# Variants of a minibinder against UPF0122 protein HMPREF1992_00058

The target was UPF0122 protein HMPREF1992_00058 from Selenomonadaceae.

Target sequence: MERLYYLARLYDLYGGLLTGKQRECLRLHIAEDFSLAEIGEELDITRQAAHDNIRRAERALTEMEETLGLLARQQTQEHALAAVCAELRALREPIACADVRRIADELEQYTAQDDTKEVGE

Starting binder sequence: SLLELARRRFSPGEKVTLESLIALVREYLGEEPSPRLIEMLRRHLELVSSPLNGNGASPAERAERIVEVAEVLVREYGAEDAEEEAEENN

All structures and effects on binding described here were computed, and none was measured.

## Round 1: L73K

L73K was predicted to be strongly deleterious relative to the starting design, which remained the parent. L73, in binder helix 4, had rested against target L17, whereas the lysine variant could not be placed reliably on the target. A charged side chain was probably a poor substitute in this nonpolar contact.

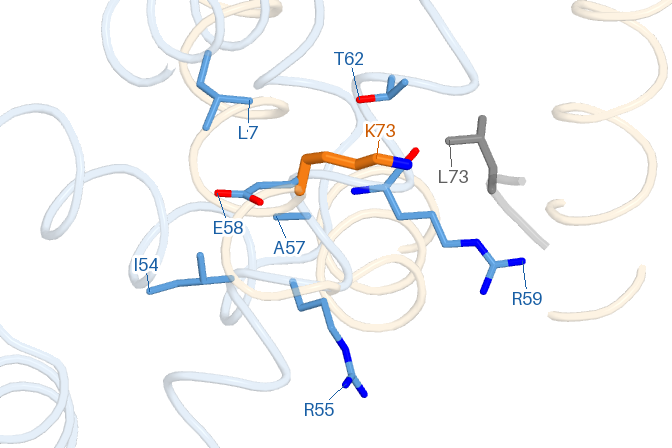
L73K overlaid on the parent's pose, with the old side chain in gray, the new one in orange, and target L7, I54, R55, A57, E58, R59 and T62 in blue. Dashes in these pictures mark polar contacts in a single prediction; only those that persist from model to model count as bonds in the text.

## Round 2: E68K

Predicted binding was stronger with E68K, and this variant became the parent. Both glutamate and lysine at this helix 4 position lay against target T67. The only new interaction put binder R65 near the similarly charged target R73, so the contacts did not explain the gain.

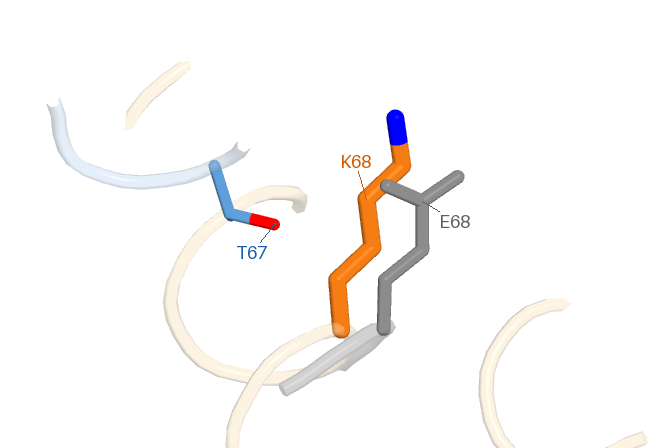
E68K beside target T67.

## Round 3: R75Y

R75Y made predicted binding much weaker and was not retained. In the parent, R75 of helix 4 formed a salt bridge with target E63 while lying near the positive charges of target R56 and R59. Tyrosine made no persistent contact with the target, suggesting that the salt bridge was worth more than any relief from charge repulsion.

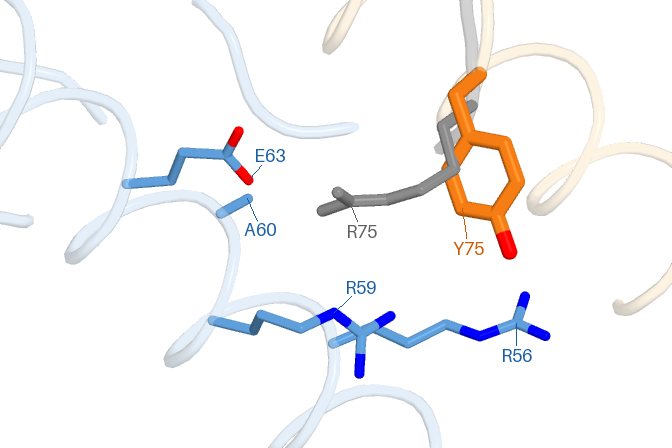
R75Y with target R56, R59, A60 and E63.

## Round 4: E80N

The E80N change was predicted to be neutral, and the parent was kept. Binder E80, further along helix 4, had touched target T19, while the shorter, uncharged asparagine found no lasting partner. That contact appeared to contribute little.

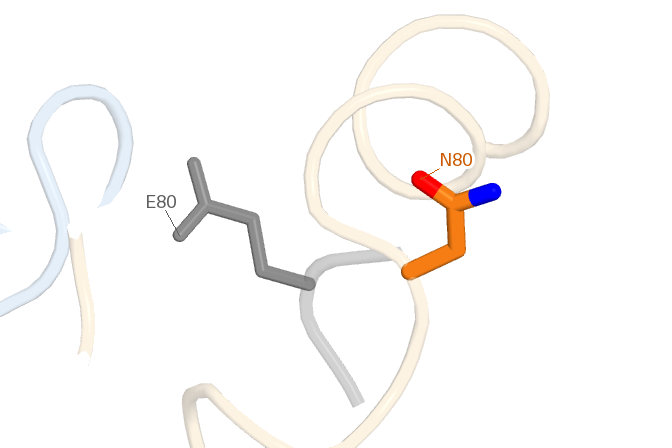
E80N with the parent overlaid on the variant's pose and no target residue near enough to draw.

## Round 5: R65P+R75M

Together, R65P+R75M were predicted to be strongly deleterious, and neither was carried forward. Binder R65 had leaned on target T67 near target R73, and binder R75 had paired with target E63; the variant had no dependable binding geometry. Proline may have distorted helix 4, and methionine could not supply a salt bridge, but their effects could not be separated.

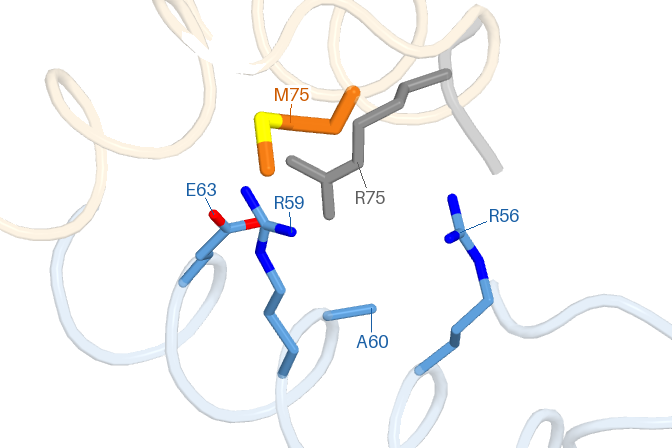
R75M, from the double variant overlaid on the parent's pose, with target R56, R59, A60 and E63.

## Round 6: E87V

E87V left predicted binding essentially unchanged and was not adopted. E87, near the binder's C terminus, had contacted target A49, and valine did not maintain that contact. The end of helix 4 therefore seemed peripheral to the interaction.

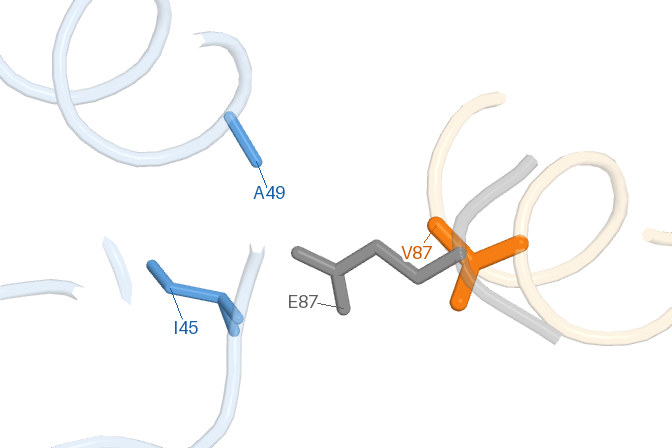
E87V with target I45 and A49.

## Round 7: E76Q

Predicted binding was far weaker with E76Q, so the parent stood. Binder E76 had formed a hydrogen bond with target Q22 and a salt bridge with target R56, and had also touched target A60. The variant's position on the target was uncertain. Because glutamine preserves the size of glutamate and can still form hydrogen bonds, loss of the negative charge was the likely cause.

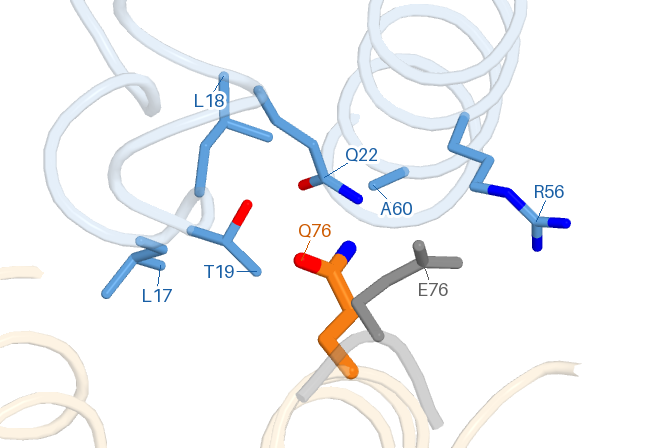
E76Q among target L17, L18, T19, Q22, R56 and A60.

## Round 8: E87D

A neutral effect was predicted for E87D, which was not retained. Aspartate kept the charge of binder E87 but, being shorter, only grazed target A49. Taken with E87V, this suggested that neither charge nor reach mattered much here.

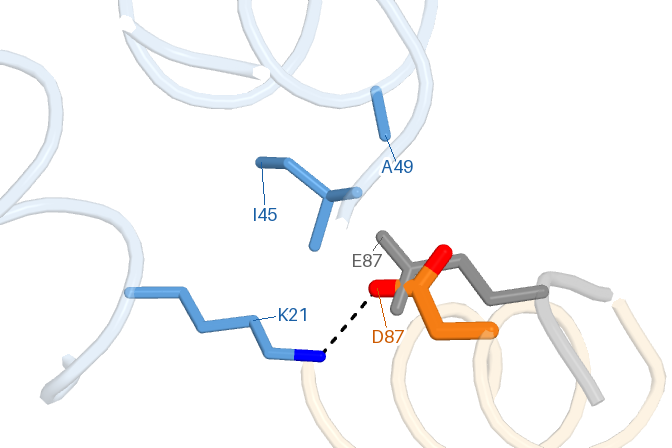
E87D with target K21, I45 and A49.

## Round 9: G54I

G54I was predicted to be neutral and did not replace the parent. G54, in the binder loop between helices 3 and 4, had no regular partner on the target, whereas isoleucine reached target L68. The added nonpolar contact may have been too small to matter, or offset by a cost in loop conformation.

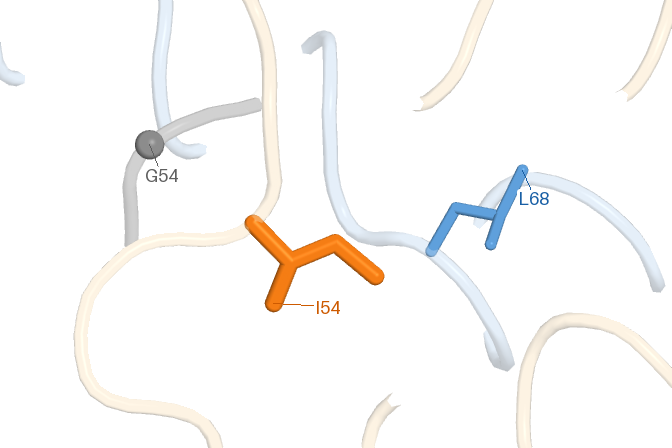
G54I near target L68, with the parent overlaid on the variant's pose.

## Round 10: E80L

With E80L, predicted binding stayed about the same, and the change was set aside. Leucine gave up the contact between binder E80 and target T19 without establishing another. Both a polar and a nonpolar replacement had now been tolerated, consistent with a minor role for this side chain.

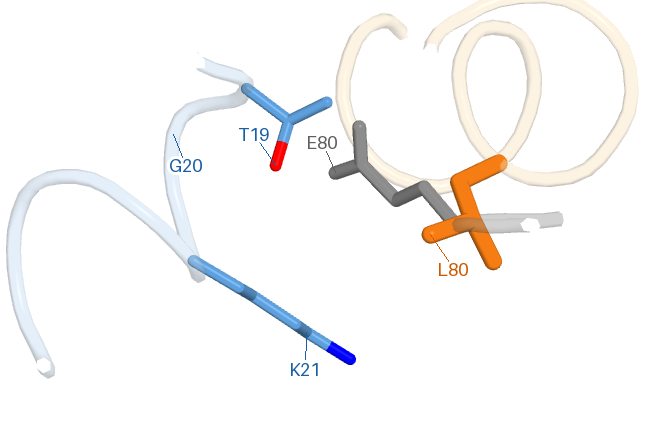
E80L with target T19, G20 and K21.

## Round 11: V69T+E80N

The combination V69T+E80N greatly weakened predicted binding and was discarded. V69, in binder helix 4, had nestled against target T67 and L68, and binder E80 had touched target T19; no well-defined complex emerged for the variant. Since E80N alone had been neutral, V69T was the more likely cause. Threonine resembles valine in shape but would have brought a hydroxyl group into a largely nonpolar contact.

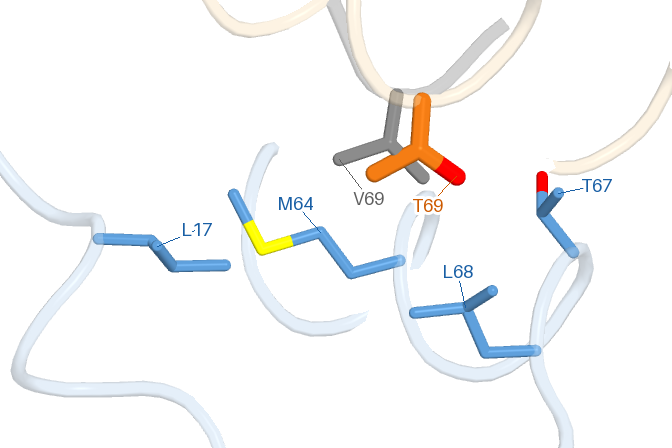
V69T with target L17, M64, T67 and L68.

## Round 12: G56S

G56S had no appreciable effect on predicted binding, and the parent was kept. Neither glycine nor serine at this binder loop position engaged the target consistently. The loop apparently had room for a small polar side chain but gained nothing from it.

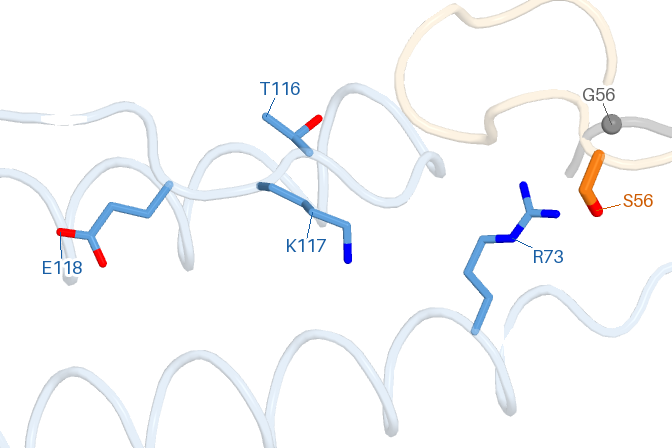
G56S with target R73, T116, K117 and E118.

## Round 13: V69Y

V69Y was predicted to be highly deleterious and was dropped. Binder V69 had fitted against target T67 and L68, but with tyrosine the binder could not be positioned with any certainty. The aromatic ring was probably too large for the space. Together with round 11, this suggested a need for a side chain that was both compact and nonpolar.

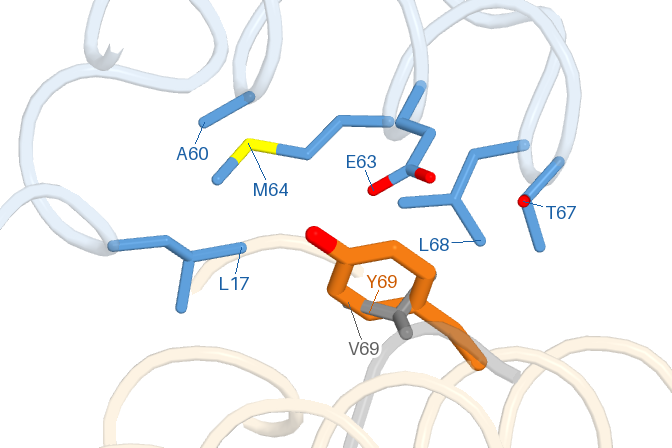
V69Y among target L17, A60, E63, M64, T67 and L68.

## Round 14: N53G

N53G was predicted to be beneficial and joined E68K in the parent. Binder N53 had lain against target L70, which glycine only brushed. However, the neighboring binder residue L52 now settled against target L70, R73 and Q74. Removing the side chain, or freeing the backbone, may have let the loop present this leucine more effectively.

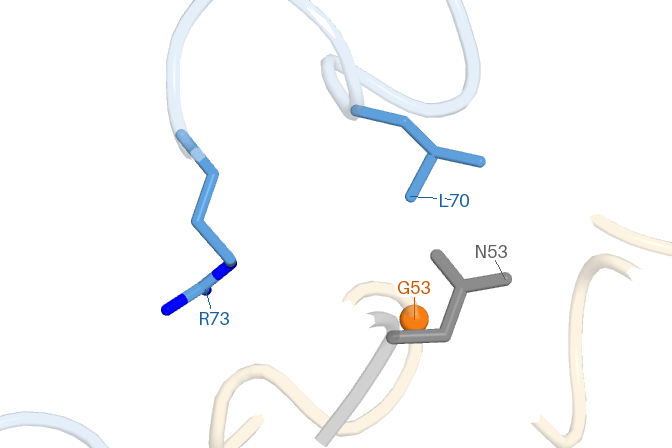
N53G with target L70 and R73.

## Round 15: R75E

Much weaker binding was predicted for R75E, which was not carried forward. The salt bridge from binder R75 to target E63 disappeared, and glutamate formed no stable contact in its place. Binder E76 also lost its salt bridge to target R56, and binder E80 left target T19. As with tyrosine, losing the pairing with target E63 was a plausible cause, perhaps compounded here by repulsion between the acids.

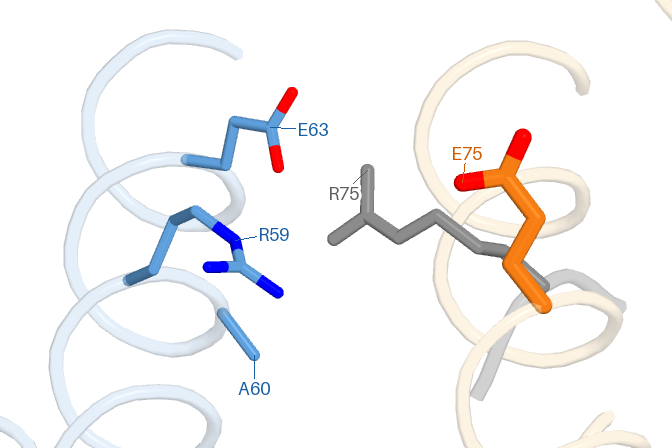
R75E with target R59, A60 and E63.

## Round 16: E76M

E76M was predicted to be strongly deleterious, leaving the parent in place. Methionine touched target A60 but could not reproduce the hydrogen bond to target Q22 or the salt bridge to target R56. Binder V69, V72 and L73 lost contact with target M64, A60 and L17, respectively, although binder E83 now reached target R56. In line with E76Q, the carboxylate appeared to help hold helix 4 in position.

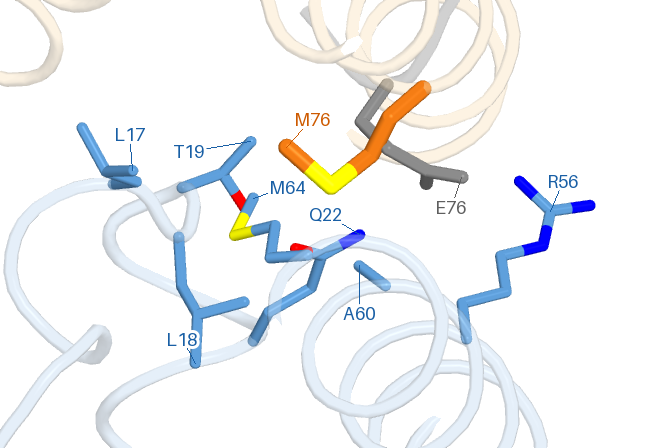
E76M among target L17, L18, T19, Q22, R56, A60 and M64.

## Round 17: G54M+D81E

G54M+D81E gave stronger predicted binding, and both changes entered the parent. Neither binder position, 54 in the loop or 81 in helix 4, made sustained contact with the target before or after. The contacts thus offered no explanation, and neither change could be credited individually.

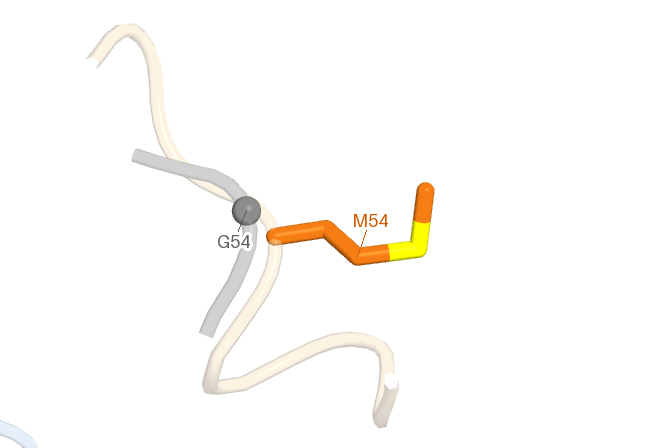
G54M, with no target residue close enough to be shown.

## Round 18: L47W

Predicted binding became far weaker with L47W, and the change was rejected. Like leucine, tryptophan at this helix 3 position sat against target Y14 and L70. However, binder R43 lost its hydrogen bond to the backbone of target G16 and moved away from target R23, while binder H44 parted from target L17. The bulky ring may have pushed the adjoining turn of helix 3 off the surface.

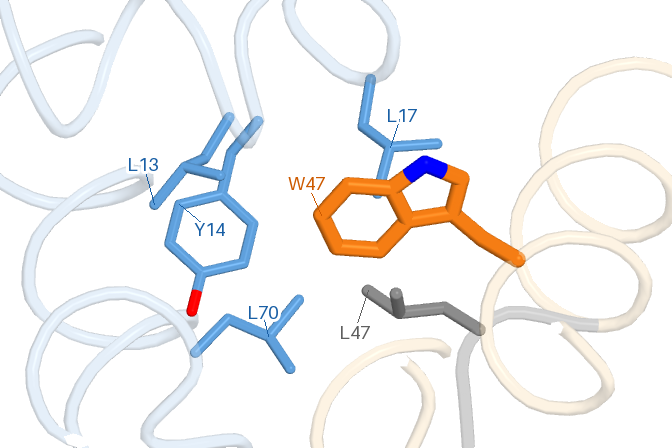
L47W with target L13, Y14, L17 and L70.

## Final design

The best design was the variant from round 17, carrying N53G+G54M+E68K+D81E. Its predicted binding was much stronger than that of the starting design, and its interface was modelled with confidence.

Final binder sequence: SLLELARRRFSPGEKVTLESLIALVREYLGEEPSPRLIEMLRRHLELVSSPLGMNGASPAERAERIVKVAEVLVREYGAEEAEEEAEENN

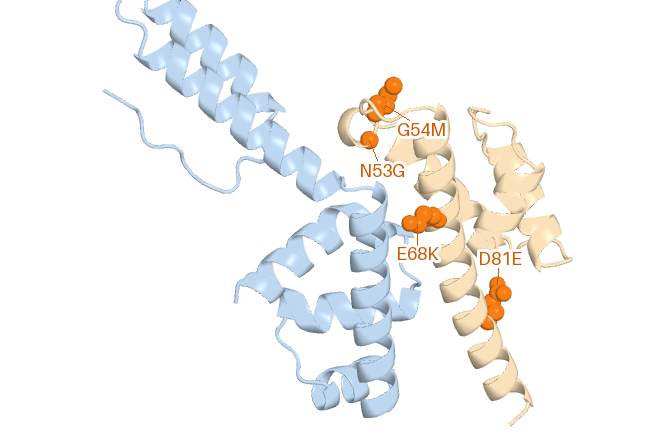
The final complex, with the target in pale blue, the binder in pale orange, and side chains that differ from the start as orange spheres.

## What the predictions favored

The predictions favored a closely fitting, largely nonpolar interface built from binder helices 3 and 4. Binder M40, H44 and L73 gathered around target L17, while binder L47 and V48 covered target Y14, L68 and L70. Binder V69 and V72 lay along the target helix from A60 to L68. Of these binder positions, only 47, 69 and 73 were varied, and each fared best with its original aliphatic side chain.

Beside this core, the predictions favored glutamate at binder position 76, facing target Q22 and R56, and arginine at binder position 75, facing target E63. Binder R43 and Y77, neither of which was varied, formed hydrogen bonds to the target backbone. Lysine was preferred to glutamate at binder position 68, and glycine at 53 accompanied closer packing of binder L52. Binder M54 and E81 were favored as a pair for unclear reasons, whereas positions 56, 80 and 87 tolerated the single changes tried.

On these predictions, the binder changes to avoid were aromatic bulk at 47 or 69, a charge at 73, probably a polar group at 69, and any loss of the complementary charges at 75 and 76.